Interviewer: The target is a bacterial protein containing a type I restriction modification DNA specificity domain: MGLTKYKLGELIEQSDIRNSANELSVNDVRGISTGKEFIETKANMDGVSTLSYKIVHEDEFAYVADTSRRGEKIALAYNSTTDRILISSIYTVFYVKRKDLILSEYLFMYFKRPEFDRFSRFNSWGSARETFDWDEFCDIEIKLPPLEVQQKYVDVYDAMLSNHQSYECGLENLKLVCDAYIEDLRREIPIEAIGPYIKSVEIKNENEKYGVDRIKGISNKKEFIETKANTSDLSTKKYNIVPEYCFAFNPNTARMGDQFCIALNKKMDDILVSAIYPVFCVSNVNKLIPEYLMMFFGRDQFDRYVRFNSWGSARETFNYSDIENVEIPIPSIDIQESIISIFNCYIERKEINEKLKEQIKNMCPILIKGSIEEGRTTKG

The starting design is a 64-residue minibinder: MKTKEELEKMSFKELQEYFIETAKKYGKKKLGKKFQIILDVLKEKDKKALKSNNPETIFEKISS

Folding the sequences together gives this model.
Amino acid sequence: MGLTKYKLGELIEQSDIRNSANELSVNDVRGISTGKEFIETKANMDGVSTLSYKIVHEDEFAYVADTSRRGEKIALAYNSTTDRILISSIYTVFYVKRKDLILSEYLFMYFKRPEFDRFSRFNSWGSARETFDWDEFCDIEIKLPPLEVQQKYVDVYDAMLSNHQSYECGLENLKLVCDAYIEDLRREIPIEAIGPYIKSVEIKNENEKYGVDRIKGISNKKEFIETKANTSDLSTKKYNIVPEYCFAFNPNTARMGDQFCIALNKKMDDILVSAIYPVFCVSNVNKLIPEYLMMFFGRDQFDRYVRFNSWGSARETFNYSDIENVEIPIPSIDIQESIISIFNCYIERKEINEKLKEQIKNMCPILIKGSIEEGRTTKG
Amino acid sequence: MKTKEELEKMSFKELQEYFIETAKKYGKKKLGKKFQIILDVLKEKDKKALKSNNPETIFEKISS
């Protein structure tokens, strides 16, 4: 037996406090996302009175009962700040009334579980109005461990969030540093066409040294990707070999969308690309580092340059000769290496941040389950 | 630039800020081995961060 079940309605209470005194303004209005966050409002607030809007105080929650447009996830958020938030009167605002039984942050972790979203969706589909109203919300049953156990698991979760936030903040700052360096170099150092520093690589897989497992496409994310084409009956003789530290690109811009498909082979293994994809490399690595050059090909400014030079002319191609005309600042190798090491740090930390996001997304079910198990075995 | 020992004593947030400020101030010039030391210490703290968020590690810590 171990733990007492509570109905959520025993633990929480609605709040219906309005901005009738006009103490808050349109700038305080927020929406709620299915990501469980308050977000900037999507509505045009020009000329809208906020007098009837509900106030979400510190330590309060809000959710929308209407599930007909939300898909898989319920829109619910928690105000952990000291700032007051305005929200449309169609939302339900509530707070924990039994703070002696449950921490608000623990309850929010409960709501962040995929199981909760599935429950709310199932119960709204069974209703005639497709709503998850307050009476249904209050009928949810929850087992609670002691507050000290709840706090222990909240502390673990908060540490994970803090770690992720630190990465996200630092990641944006690193990107700004990299972009600032490029802009400073463009002002301080004359730009040069890259043609004298690169050479065409025209190597076919004529002896079929490499099979279909080496065939890659090139994505608009500037990466080599697994091919989508059926390769079961292909001869690989006609394919271009892309050696280590060579670039390959799709010269056809008519179908590229907003982003030019170019990639650098940083792997140790040779790969194969379509015969129509030009391949090139840096001819003098003592003057230009391939990864420094790739950094420029990865920028939005380069994509805009390609588009302008493709769409602003009769041509819908961007050929090797066009690549040769691209102009970049080429500082000393030492400076290129410094910029690359910072950029590589940005890339590595971006990958770490994505892993942390995924860990946090999956952790609430684990932590809630663990807290309940610990509560069953705790005698104090 | 700070020594390796000084960098290791910094919090993750402090070290991240120091790294960014060092890159911002000196990144247009040769940064050399002292900058690599900053990166190495930062990578060690990254390994600890990923390890502490590992579900197996969290479960063992909580269960103790």

How does it sit?

Designer: Every structure and change in binding here is computed, not measured. Residues numbered up to 64 are the binder's, and higher ones are the target's. Binder helices 2, 3 and 4 lie along a helical surface, with F19 against L174 and C345, D46 paired with R349, and I58 against M160 and M363. The loop after helix 2 reaches Y181 and S338.

Interviewer: What happens with F35L, L42I and D46I?

Designer: F35 rests on I342 and L42 on R349, while D46 touches I352, hydrogen-bonds to Y167 and forms a salt bridge with R349. The design comes out behind in the prediction, with no reliable placement. Isoleucine cannot pair with arginine, which may contribute, though no replacement is isolated.

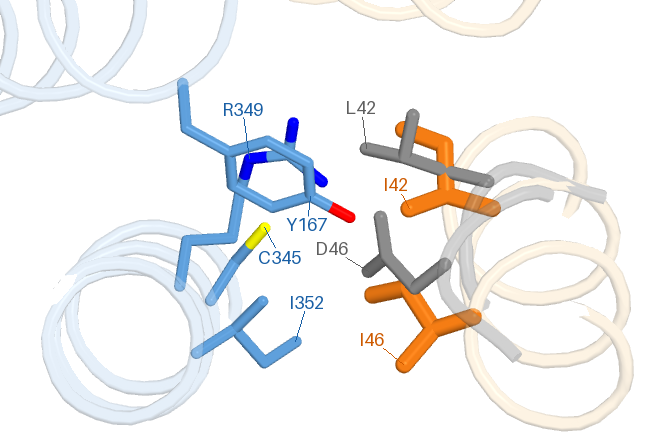
D46I and L42I, overlaid on the earlier pose near Y167 and R349, with old side chains gray, new ones orange and target residues blue. Throughout, dashed lines are the polar contacts of just the one model drawn; only those that persist from model to model count as bonds in the text.

Interviewer: And I20T, A23L and D46Y?

Designer: I20 lies against G170 and N173, A23 touches I342 and bonds to Y181 through its backbone, and D46 pairs with R349. Predicted affinity is lower, and the pose is uncertain. Losing the charge opposite R349 is again a possible cause. The starting design remains the working design.

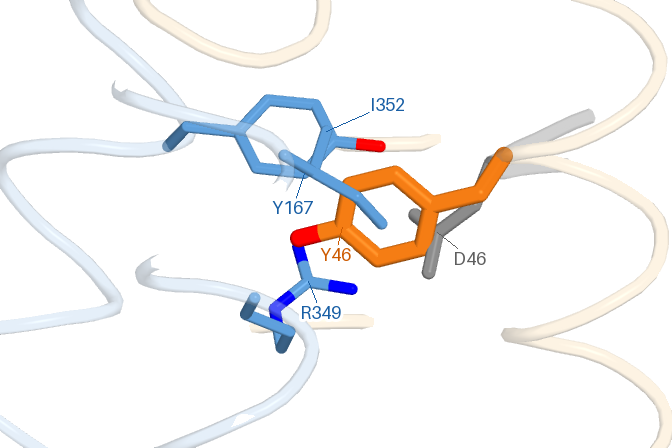
D46Y, overlaid on the earlier pose beside Y167, R349 and I352.

Interviewer: What about K13D, K29Q and N53M?

Designer: K13 has no steady contact, the K29 backbone bonds to S338, and N53 meets M160, L356 and Q359. This comes out far ahead in the prediction and becomes the working design. D13 hydrogen-bonds to S166, Q29 keeps the backbone bond, and M53 also reaches I360. Methionine probably suits that oily patch better than asparagine, but the replacements share the credit. The gain comes despite lost K30–D334 and K43–E348 salt bridges and a lost G27–Y181 bond.

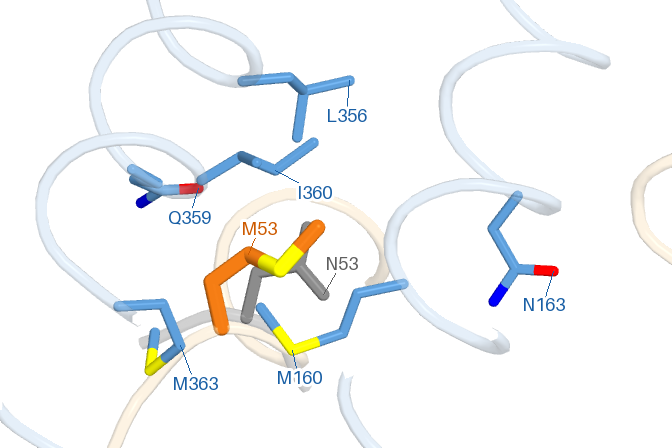
N53M among M160, L356, Q359 and I360.

Interviewer: How do Q16P, L50H and I58L fare?

Designer: Q16 hydrogen-bonds to R349 and the S166 backbone. L50 lies against K355 and L356, and I58 against M160 and M363. The set is predicted to be severely damaging, and no dependable pose emerges. Proline cannot make glutamine's side-chain bonds and may distort helix 2, while histidine brings polarity to a leucine site.

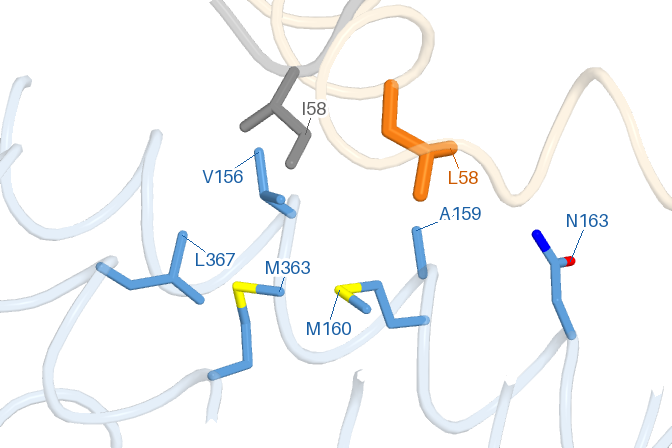
I58L near V156, M160 and M363.

Interviewer: Take K24M, L42W and I62V.

Designer: K24 touches V177, and L42 touches R349. I62 contacts K152, Y153 and V156. Predicted affinity is much lower, with the binder's position unresolved. Tryptophan might crowd R349, and valine might cover its patch less fully, but these are guesses.

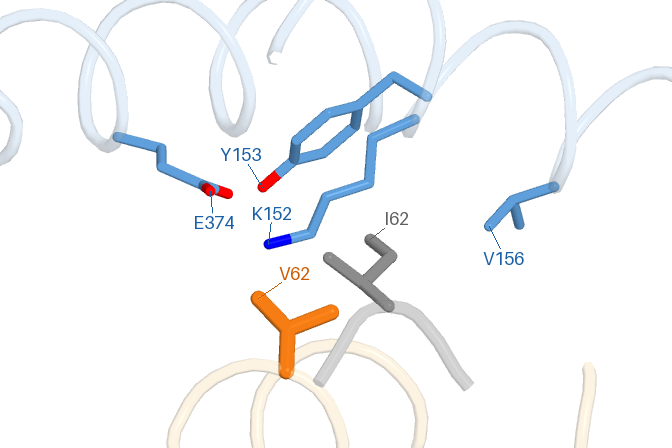
I62V, overlaid on the earlier pose near K152, Y153 and V156.

Interviewer: What do K24P, K28Y and L42K do?

Designer: K24 and L42 rest on V177 and R349, while K28 lies against Y181 and forms salt bridges with D184 and E188. These replacements are predicted to impair binding greatly, leaving no trustworthy pose. Plausibly, proline disrupts the helix, tyrosine forfeits the charge pairing, and lysine is repelled by R349.

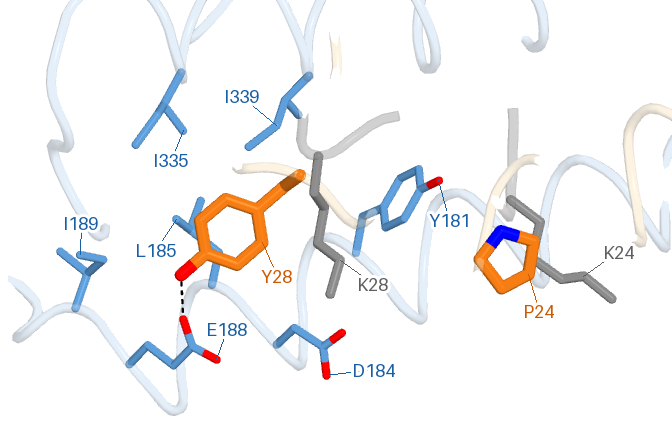
K28Y and K24P with Y181, D184 and E188.

Interviewer: Suppose we take F19Y, K30R and L42I.

Designer: F19 sits against L174 and C345, K30 against D334, and L42 against R349. The design falls far behind in the prediction and has no clear placement. Tyrosine's hydroxyl may suit that nonpolar site poorly, and beta-branched isoleucine is less comfortable in a helix than leucine. Their effects cannot be separated.

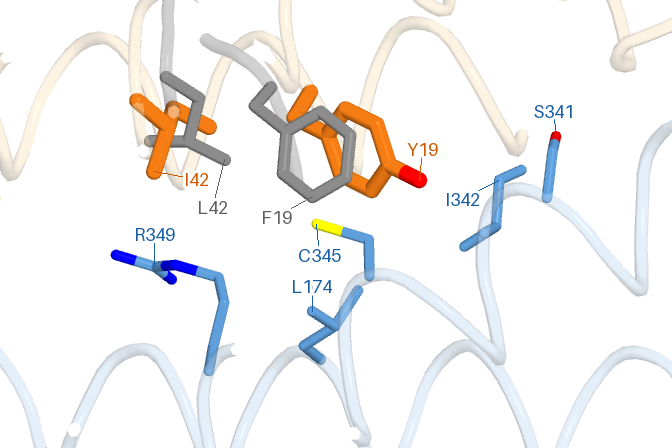
F19Y and L42I, overlaid on the earlier pose near L174, C345 and R349.

Interviewer: How about I20V with A49L?

Designer: I20 contacts G170 and N173, and A49 only grazes L356. The pair is predicted to be advantageous, so both join the working design. V20 lies against N173 and L174, and L49 reaches N163 and Y167. Leucine probably covers surface that alanine leaves open, although valine may contribute too. D46 loses its hydrogen bond to Y167 but keeps its salt bridge, and Q16 gains another bond to S166.

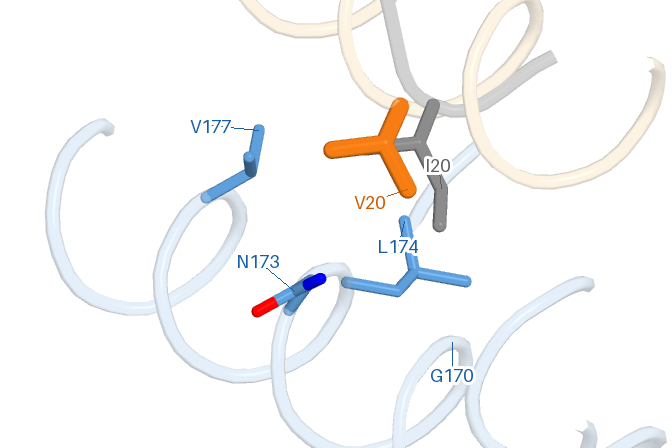
I20V beside G170, N173, L174 and V177.

Interviewer: What comes of L7N and I38L?

Designer: Neither L7, in helix 1, nor I38, in helix 3, touches the target consistently. Predicted affinity is about the same, and the working design stays. The new side chains also lack steady contacts, which likely explains why so little changes. The K43–E348 salt bridge returns without evident benefit.

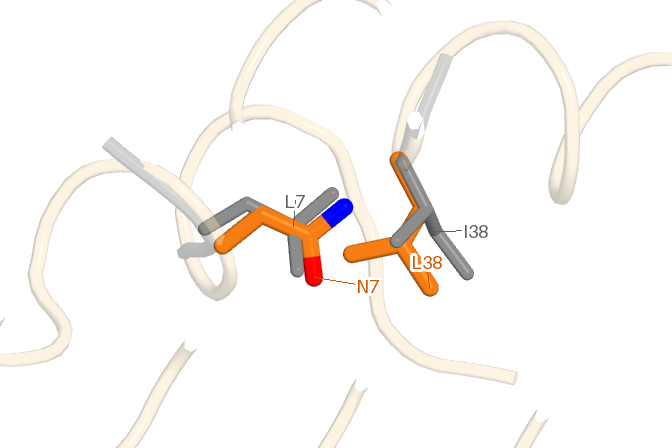
L7N and I38L, with no target residue close enough to draw.

Interviewer: And A23G, K30L and L50M?

Designer: A23 contacts I342 and Y181, and K30 touches D334. L50 meets K355 and L356, with a backbone bond to Q359. The combination is predicted to be heavily damaging. G23 merely brushes V177, L30 shifts to Y181, S338 and I339, and M50 adds I352 but loses the Q359 bond. F19 also leaves C345, and V20 leaves L174. Flexible glycine may loosen helix 2, outweighing the new contacts.

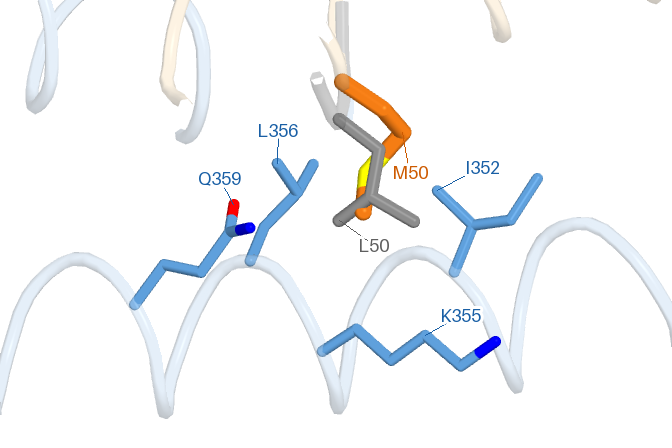
L50M with I352, K355, L356 and Q359.

Interviewer: Consider F19V, L49V and I62K.

Designer: F19 covers L174 and C345, L49 covers N163 and Y167, and I62 covers K152, Y153 and V156. Here predicted affinity is lower. V19 scarcely reaches C345, V49 keeps only N163, and K62 has no steady partner. The valines seem too short, and lysine probably suits a largely nonpolar patch beside K152 poorly.

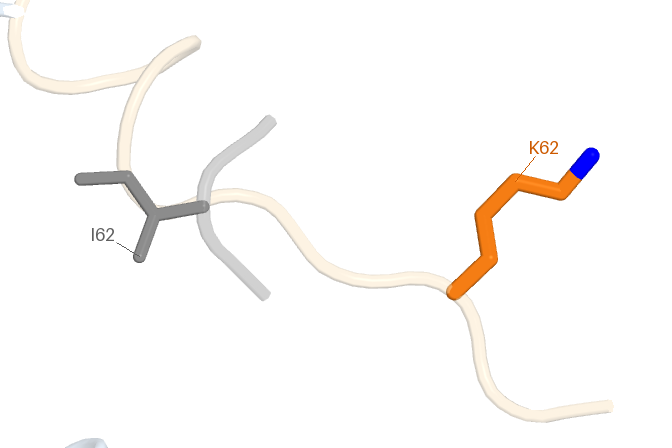
I62K, with the old binder overlaid on the new pose and no target residue close enough to draw.

Interviewer: What about T22A and A23I?

Designer: T22 makes no lasting contact, while A23 touches I342 and bonds to Y181. The pair is predicted to be tolerated, with essentially no change, and is not carried forward. A22 stays clear of the target. I23 touches V177 and I342, and G27 now supplies the backbone bond to Y181. Position 23 apparently has room for more bulk, without a net gain here.

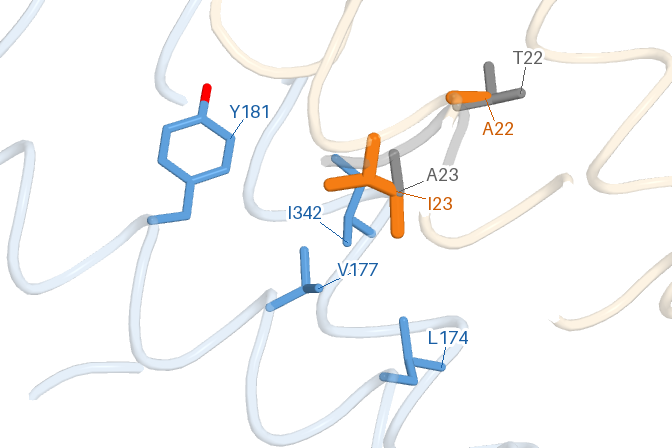
A23I and T22A with V177, Y181 and I342.

Interviewer: How do G27Q and L50Y turn out?

Designer: G27 lightly touches Y181, I335, S338, I339 and I342, and L50 rests on K355 and L356. The prediction puts this design far behind, without a settled pose. Glutamine may not fit where the loop runs so near the target, and tyrosine may fit the leucine site poorly. Either could be responsible.

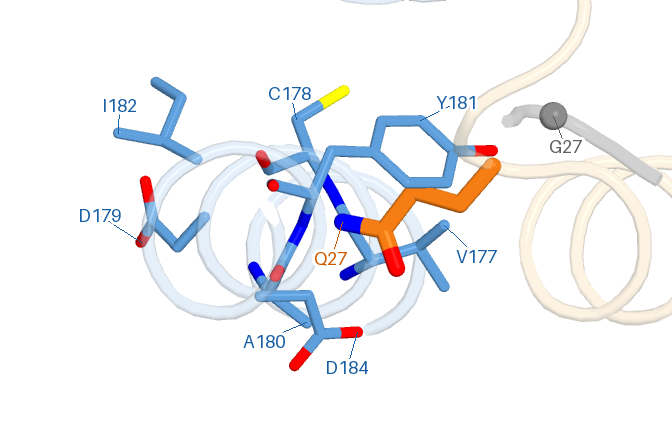
G27Q, overlaid on the earlier pose near V177, Y181 and D184.

Interviewer: Which design is best overall?

Designer: The one carrying K13D, I20V, K29Q, A49L and N53M. Its predicted affinity is much higher than the starting design's, and its interface is modelled with confidence. Its sequence is: MKTKEELEKMSFDELQEYFVETAKKYGKQKLGKKFQIILDVLKEKDKKLLKSMNPETIFEKISS

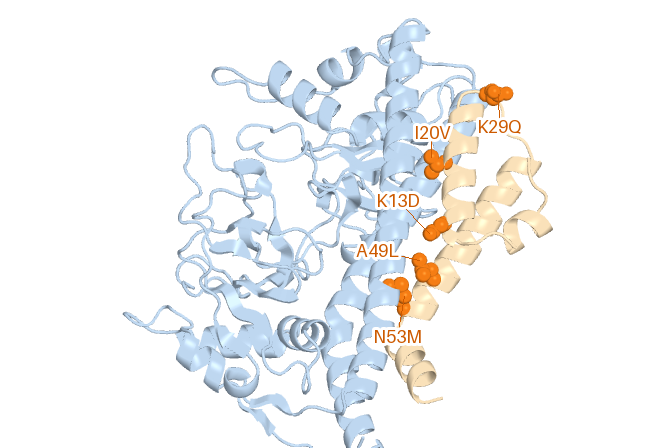
The final complex, with the target pale blue, the binder pale orange and side chains that differ from the start as orange spheres.

Interviewer: What does this target want from a binder?

Designer: The predictions favor nonpolar side chains along the helices: phenylalanine at 19 against L174 and C345, valine at 20 beside L174, leucine at 49 against Y167, leucine at 50 against L356, methionine at 53 reaching M160 and I360, and isoleucines at 58 and 62 near M363 and Y153. They also favor matched polar partners, with D13 and Q16 at S166, D46 at R349, and K28 at D184 and E188. The loop backbone bonds to S338, and L42 rests on R349.

The predictions disfavor designs that put proline or glycine in helix 2, remove the charge at 28 or 46, shrink 19 or 49, enlarge G27, or replace L42, L50 or I62. Because the replacements come in groups, these preferences for individual positions remain inferences.